# Shaping a minibinder against a 2Fe-2S ferredoxin

A tryptophan on a strand of the target, a 2Fe-2S ferredoxin from Planctomycetia, marked the binding site, with hydrophobic and basic side chains nearby. The binder was a 67-residue miniprotein. All structures and binding outcomes here came from computational prediction, not experiment.

Target sequence: MSKPKKLSDSIEEARKKAKKAGLDQVSRSIGMCVDTRTAKCASKKSMQATWKHLRERIKQFNRDSAKLGKRQGKLMRLKLGCMGLCKGGPIVVVFPDGVWYGGCTPDVIDRIIDEHLIGGNIVTEHVISQPCQASLIPSV

Starting binder: GRRIVTEDVLLDDDWSIEAAREAMEGHAHAIMVFFARPRGARSARLLSVDVRETPEGHRVTLTFEIN

A model of the two together, with the target as the first chain:
């Protein structure tokens, strides 16, 4: 027979479940085109190297985020289809920021994580596109 | 004119489906814009986000209207 829980106990349990499920923890998604069928953005080998390195760095970031505090958030990796650029790969996009990076070697991934995601400063040398500041939602 | 567009992305399988859904609800608008801008859209409206498990990972399907 379970006891009625205090409100504070129930809230703490809900917070633990949310944290375990990642509900409040994912702050950004990092997408990469890894379409190996065409390999048009970069060589297959270079895309694979960056894709694997990105996963390793995301895992490290997420471990460090848990140790350093609750407000940093965690990262999630996305596999994107062809983006139509076909040059300047490996190409990586940061969401929700909407910044497109090109020439994303493993070293560039390190800079994106350290400078942009941790430090708040876009790695401008590797930007190929940033979102327009105008809204896409109609103003009526 | 107005068009309905569906786009898929594949998430890593390192995450629970619940975490994936939460992340996608937070990021779906930016992902929609990523797909809508190359189509020359002047406006876009997110209609739905579906996240499901597949053998390859969590598949996310965005359905959106562009003008």
């Amino acid at each position: 027979m379970s006891k009625p829980k205090k409100l504070s106990d129930s809230i703490e349990e809900a917070r633990k479940k949310a944290k375990k499920a990642g509900l409040d923890q994912v702050s950004r998604s990092i997408g990469m085109c890894v379409d190996t069928r065409t390999a048009k953005c970069a060589s297959k080998k270079s895309m694979q190297a960056t894709w694997k390195h990105l996963r390793e760095r995301i895992k490290q970031f997420n471990r460090d985020s848990a140790k350093l505090g609750k407000r940093q958030g965690k990262l999630m990796r996305l596999k994107l289809g062809c983006m139509g650029l076909c040059k300047g790969g490996p190409i990586v996009v940061v969401f929700p920021d909407g910044v497109w990076y090109g020439g994303c070697t493993p070293d560039v991934i390190d800079r994106i994580i350290d400078e942009h995601l941790i430090g708040g400063n876009i790695v401008t040398e590797h930007v190929i596109s940033q979102p327009c500041q105008a809204s896409l939602i109609p103003s009526v | 004119g107005r068009r309905i567009v569906t786009e898929d992305v594949l998430l890593d399988d390192d995450w629970s489906i619940e975490a994936a859904r939460e992340a996608m609800e937070g990021h779906a608008h930016a992902i929609m814009v990523f797909f809508a801008r190359p189509r020359g859209a002047r406006s876009a409206r997110l209609l739905s986000v579906d996240v499901r498990e597949t053998p390859e990972g969590h598949r996310v399907t965005l359905t959106f209207e562009i003008n």

The binder's first strand lay along target Met76 to Leu80, the following loop met target Arg55 and Arg77, and its helix reached from target Leu23 to Trp100. Each step altered the working design, the best binder so far, and was compared with it.

## The helix face and the acidic loop

In step 1, Phe34→Met/Arg37→Met was predicted to perform far worse than the working design. Binder Phe34 had nestled among target Leu80, Met83, Val93, Phe95 and Trp100, while Arg37 had no stable partner. The variant could not be placed reliably, perhaps because flexible methionine replaced the ring poorly.

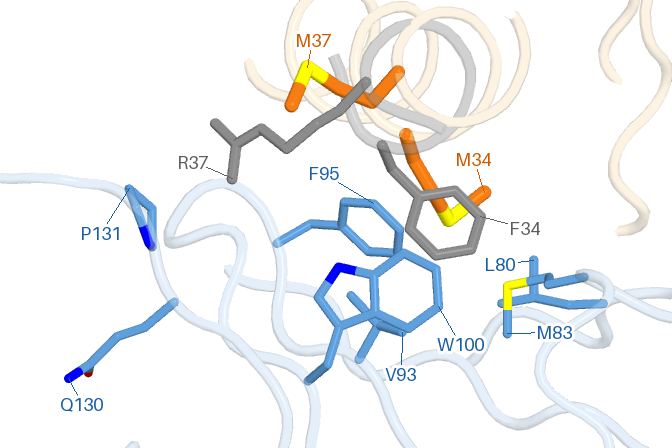
Phe34→Met/Arg37→Met near target Met83, Phe95 and Trp100, with old side chains gray, new ones orange and target residues blue. Only one of the repeated predictions is pictured each time, with dashes for its possible hydrogen bonds; the description keeps to bonds found in a majority of the models.

Swapping in His27→Ile/Ser43→Tyr in step 2 left a weaker predicted binder. His27 had hydrogen-bonded to target Ser29 and touched Arg28, Phe95 and Pro96. Isoleucine, unable to make that bond, met target Ser27 and Met76 instead, and Tyr43 found no lasting contact.

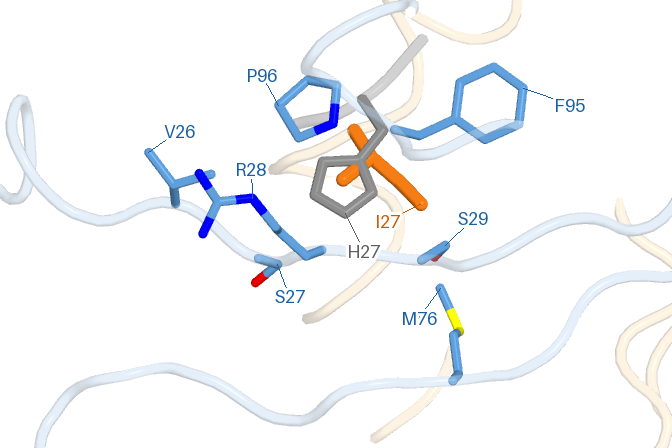
His27→Ile near target Ser27, Ser29 and Met76.

Following Leu11→Gln/Asp12→Ala/Glu22→Pro/Ile31→Val in step 3, modelled binding fell sharply, and no dependable pose emerged. Any of these could have hurt: Leu11 had covered target Met76 and Leu78, Asp12 had paired with target Arg77, Ile31 had touched target Leu78 and Phe95, and proline disrupts helices.

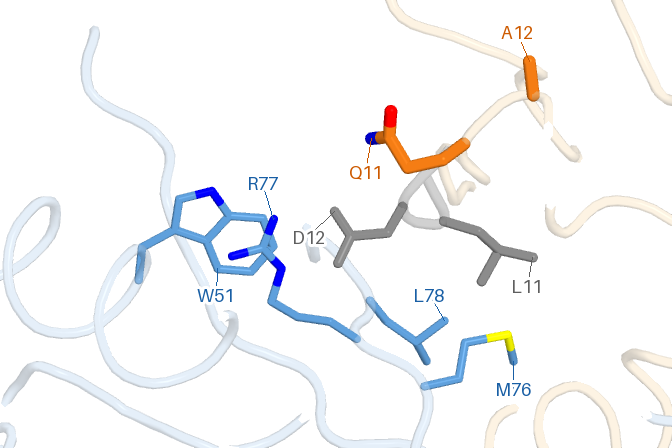
Leu11→Gln and Asp12→Ala, laid onto the earlier pose, near target Met76, Arg77 and Leu78.

Step 4, Met24→Ile/Phe34→His, was unfavorable for predicted binding. Ile24 gave up target Leu78 and only grazed Met76. His34 kept most of phenylalanine's neighbors but lost target Met83, so both positions shed hydrophobic contact.

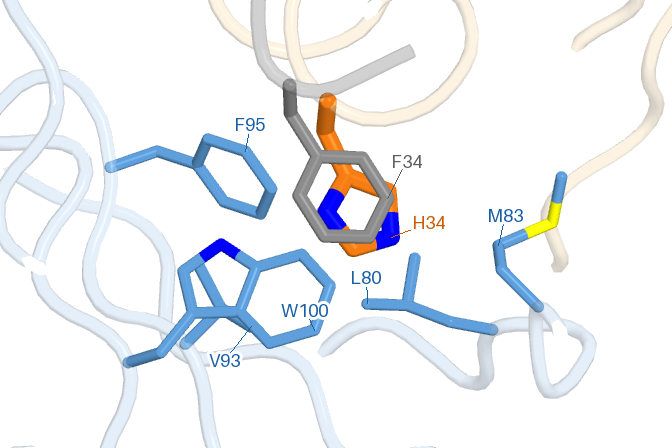
Phe34→His near target Met83, Phe95 and Trp100.

The Asp12→Ser/His27→Tyr/Ala30→Met/Ser43→Asn variant of step 5 performed far worse in prediction, with no convincing placement. It removed the charge facing target Arg77 and enlarged positions 27 and 30, both against target Pro96, where crowding was plausible.

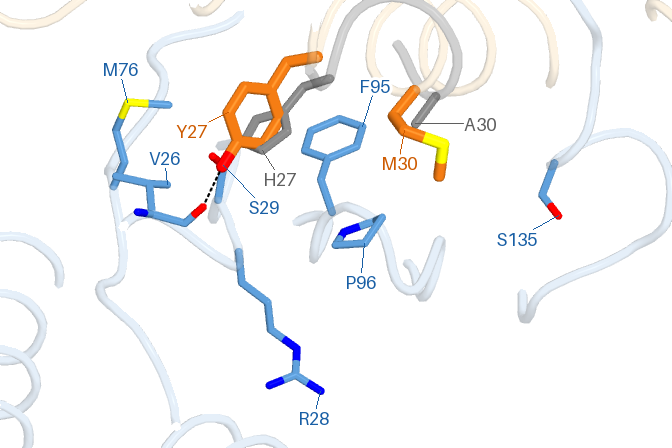
His27→Tyr and Ala30→Met near target Ser29, Phe95 and Pro96.

Introducing Asp12→Lys/Ala23→Ile in step 6 gave a much weaker predicted binder, whose position was uncertain. Ala23 had rested on target Val26 and Met76. Lysine put a positive charge where aspartate had paired with target Arg77, making repulsion a likely contributor.

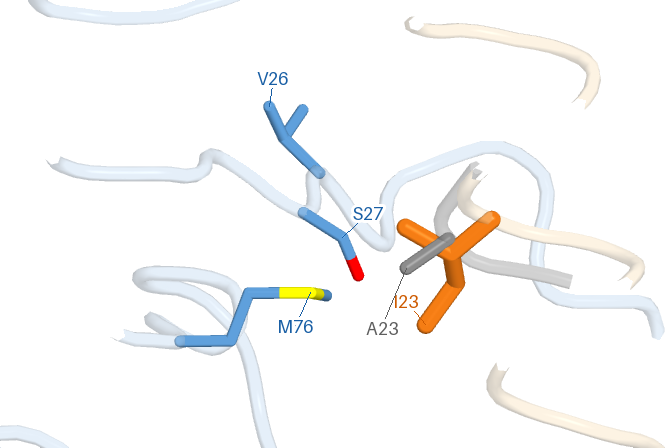
Ala23→Ile near target Val26, Ser27 and Met76.

## The strand pairing and its surroundings

After Leu10→Phe/Leu11→Lys/Asp12→Glu/Ala19→Glu in step 7, the binder was expected to bind less tightly. Phe10 and Lys11 kept their predecessors' partners. Glu12 retained the salt bridge to target Arg77 but not the packing, and Glu19 added a bridge to target Lys74. Contacts with target Leu23 and Val26 disappeared, and a charge now lay on hydrophobic target Met76 and Leu78, possibly outweighing the new bridge.

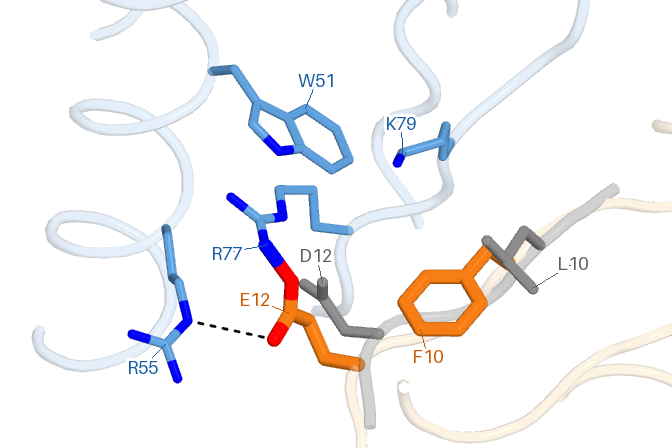
Asp12→Glu and Leu10→Phe near target Arg55, Arg77 and Lys79.

Step 8, Leu10→Met/Phe34→Leu, was strongly unfavorable in the model and produced no trustworthy pose. Leu10 had made a backbone hydrogen bond with target Lys79, which methionine could also offer. Suspicion therefore fell on Leu34, where hydrophobicity alone might not have replaced the ring.

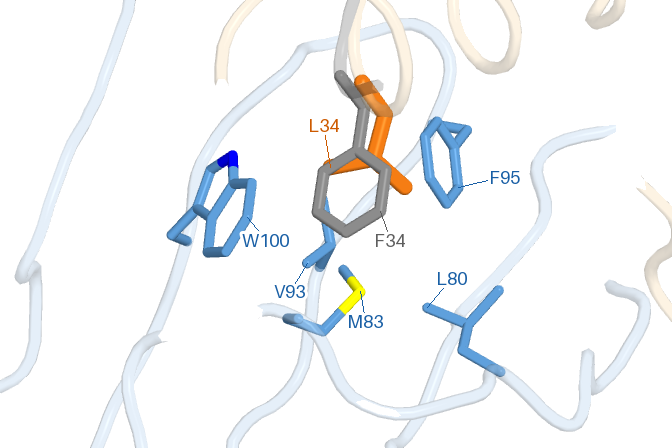
Phe34→Leu near target Leu80, Phe95 and Trp100.

In step 9, Leu10→Glu/His58→Leu was predicted to outperform the working design, and replaced it. Glu10 kept the backbone bond and packing with target Lys79, while position 58 stayed off the interface. An acid beside lysine might have helped, but no salt bridge appeared and the contacts did not explain the gain.

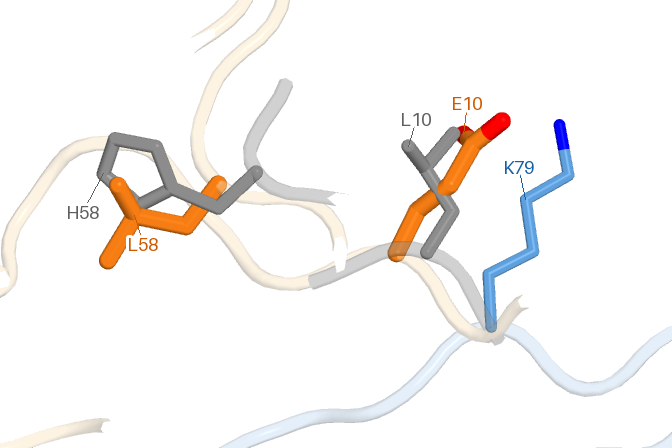
Leu10→Glu/His58→Leu, with target Lys79.

## Along the helix

Swapping in Ile17→Pro/Ala20→Thr/Gly26→Phe/Arg52→Glu in step 10 greatly weakened predicted binding. Phe26 reached target Leu23 and Ser27, where glycine had only brushed Pro96, and the other new residues made no lasting contact. Binder His27 lost target Pro96 and Asp12 stopped packing against target Arg77, suggesting that the added bulk or the proline disturbed the fit.

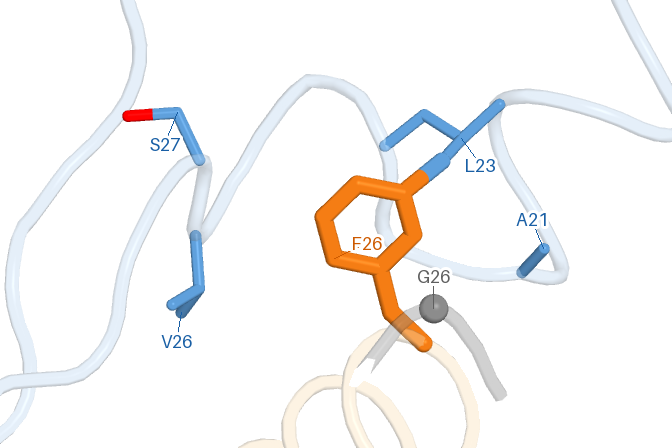
Gly26→Phe near target Leu23, Val26 and Ser27.

Following Ala23→Ile/Ile31→Met/Phe34→Glu/Pro38→Leu in step 11, the binder was expected to bind more tightly, and became the working design. The pose shifted. Ile23 added target Met76 to Val26, and Met31 kept target Leu78 and Phe95. Glu34 left target Leu80 and Val93, lay against Phe95 and Gly98, and hydrogen-bonded to Trp100, whose ring NH suits a carboxylate. Leu38 covered target Leu85 and Trp100, where proline had touched Met83. Phe34 was thus replaceable in this combination, though no substitution could be credited alone.

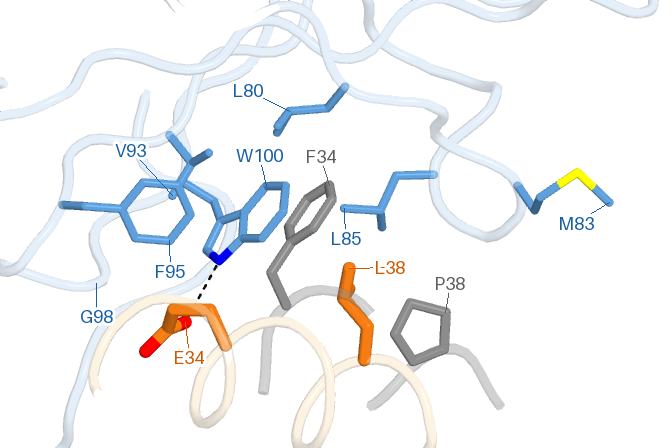
Phe34→Glu and Pro38→Leu near target Leu85, Phe95 and Trp100.

Step 12, Trp15→Val/His27→Leu, was unfavorable for modelled binding. Valine reached none of the tryptophan's target partners, Val26, Lys74 and Met76. Leu27 moved to target Phe95 and Pro96, abandoning Arg28 and the hydrogen bond to Ser29. The loop's salt bridges to target Arg55 also vanished.

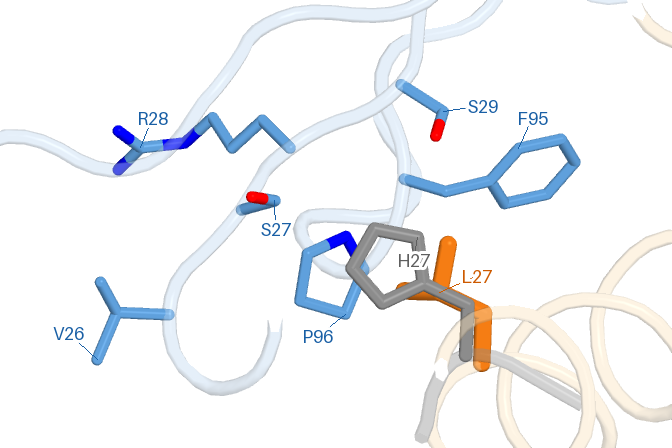
His27→Leu near target Ser29, Phe95 and Pro96.

The Ser16→Asp/Met24→Ile variant of step 13 performed better in prediction and was carried forward. Position 24 moved from target Leu78 to Met76, while position 16 remained out of contact. Ile24 had only grazed that methionine in step 4, so its value may have depended on its surroundings, or Asp16 may have helped indirectly.

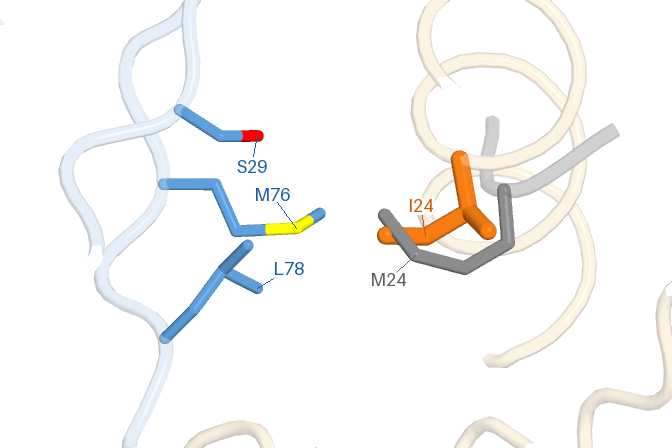
Met24→Ile near target Met76 and Leu78.

Introducing Glu10→Gln/Met31→Phe in step 14 left a far weaker predicted binder. Gln10 kept the backbone bond to target Lys79, and Phe31 added target Ser29 to Leu78 and Phe95. Despite some new contacts, binder Asp14 lost its bridge to target Arg55 and Trp15 left target Lys74. The rigid ring or the missing charge might have been responsible.

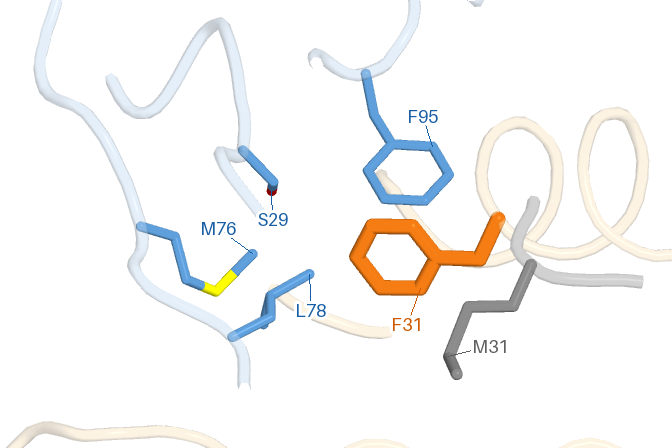
Met31→Phe near target Ser29, Leu78 and Phe95.

## The chain ends and the polar contacts

After Arg2→Phe/Glu65→Ser in step 15, the binder was expected to bind less tightly. Neither position held the target before or after, yet the strand slipped: binder Asp8 replaced Glu10 in bonding to target Lys79, and Val9 replaced Leu11 on target Leu78. The effect was presumably indirect.

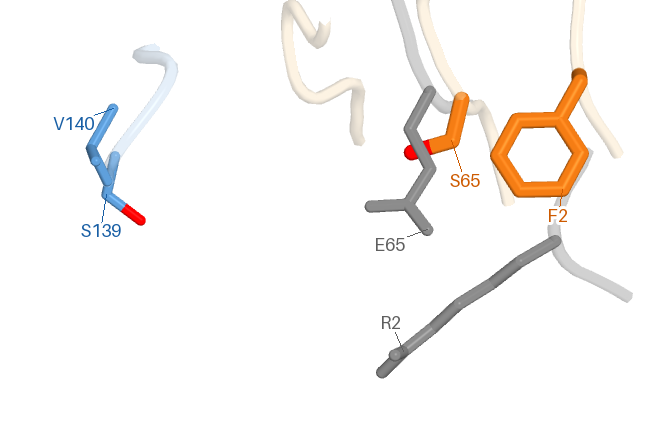
Arg2→Phe/Glu65→Ser, with target Ser139 and Val140.

Step 16, Glu10→Lys/Leu11→Met/Ile23→Leu/Ser43→Gly, was unfavorable for predicted binding. Positions 10, 11 and 23 kept their partners, and Gly43 lost a faint touch on target Pro138. Binder Asp12 and Asp14 both let go of target Arg55. Lys10 may also have suited this basic surface poorly.

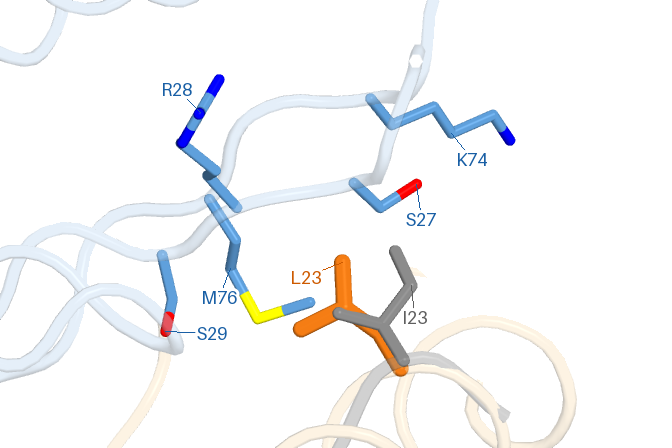
Ile23→Leu near target Ser27 and Met76.

In step 17, His27→Tyr/Glu34→Asn/Leu38→Glu/Ser43→Thr was predicted to perform far worse, and could not be positioned with confidence. It altered the residues hydrogen-bonding to target Ser27, Ser29 and Trp100, and put a charge where Leu38 had covered target Met83, Leu85 and Trp100. Any of these could have been costly.

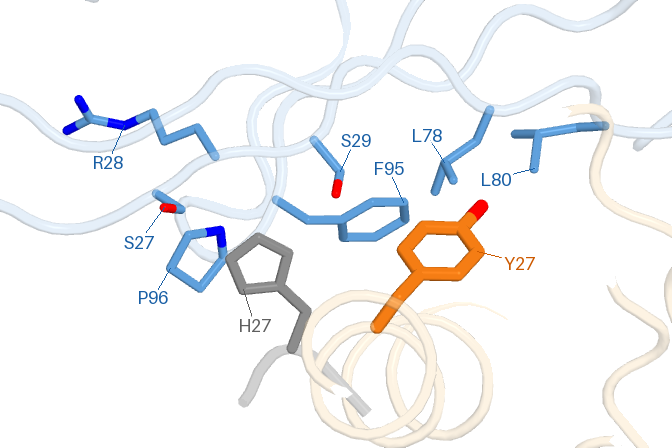
His27→Tyr near target Ser27, Ser29 and Phe95.

Swapping in His27→Met/Glu34→Gln in step 18 gave a weaker modelled binder. Gln34 preserved glutamate's contacts, including the bond to target Trp100. Met27 stayed near target Ser27 and Ser29 without hydrogen-bonding, and lost Phe95 and Pro96. The bridges to target Arg55 broke too, though binder Asp13 gained one to target Arg77. Histidine's loss seemed the likelier cause.

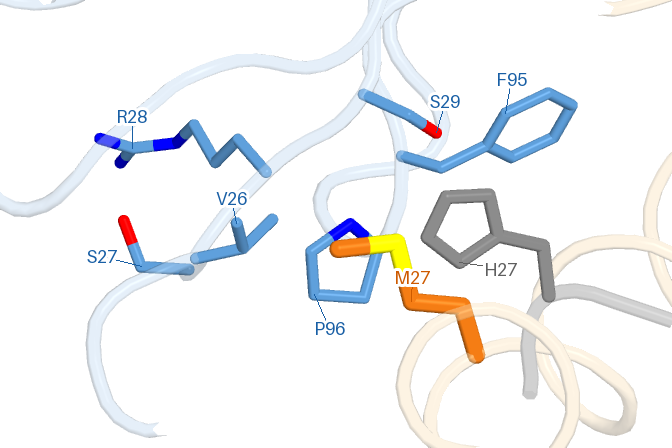
His27→Met near target Ser27, Ser29 and Pro96.

## The interface as a whole

The best design came from step 13 and carried the substitutions of steps 9, 11 and 13. Its interface was modelled with confidence, and it was predicted to bind far better than the start.

Final binder: GRRIVTEDVELDDDWDIEAAREIIEGHAHAMMVEFARLRGARSARLLSVDVRETPEGLRVTLTFEIN

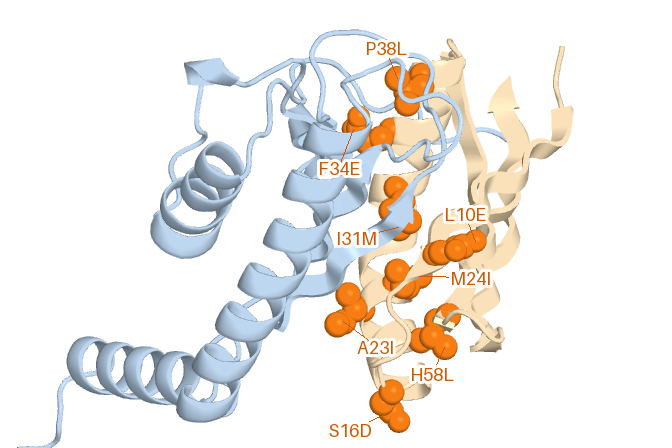
The whole final complex, with the target pale blue, the binder pale orange and side chains that differ from the start as orange spheres.

The predictions favored a binder strand with Glu10 backbone-bonded to target Lys79, flanked by hydrophobic Val9 and Leu11 on target Leu80, Leu78 and Met76. In the loop, they favored acidic Asp12 and Asp14 for target Arg55, with Asp12 also reaching Arg77, and bulky Trp15 against target Lys74 and Met76.

On the helix, they favored Ile23 and Ile24 on target Met76, flexible Met31 on target Leu78 and Phe95, and His27 hydrogen-bonding to target Ser27 and Ser29. At target Trp100, the preferred arrangement combined a hydrogen bond from Glu34 with hydrophobic cover from Leu38.

The predictions argued against replacing His27 or Asp12, losing the bridges to target Arg55, or putting proline early in the helix or extra bulk at positions 26, 30 and 31. Because substitutions always came in groups, these preferences remained inferences about combinations.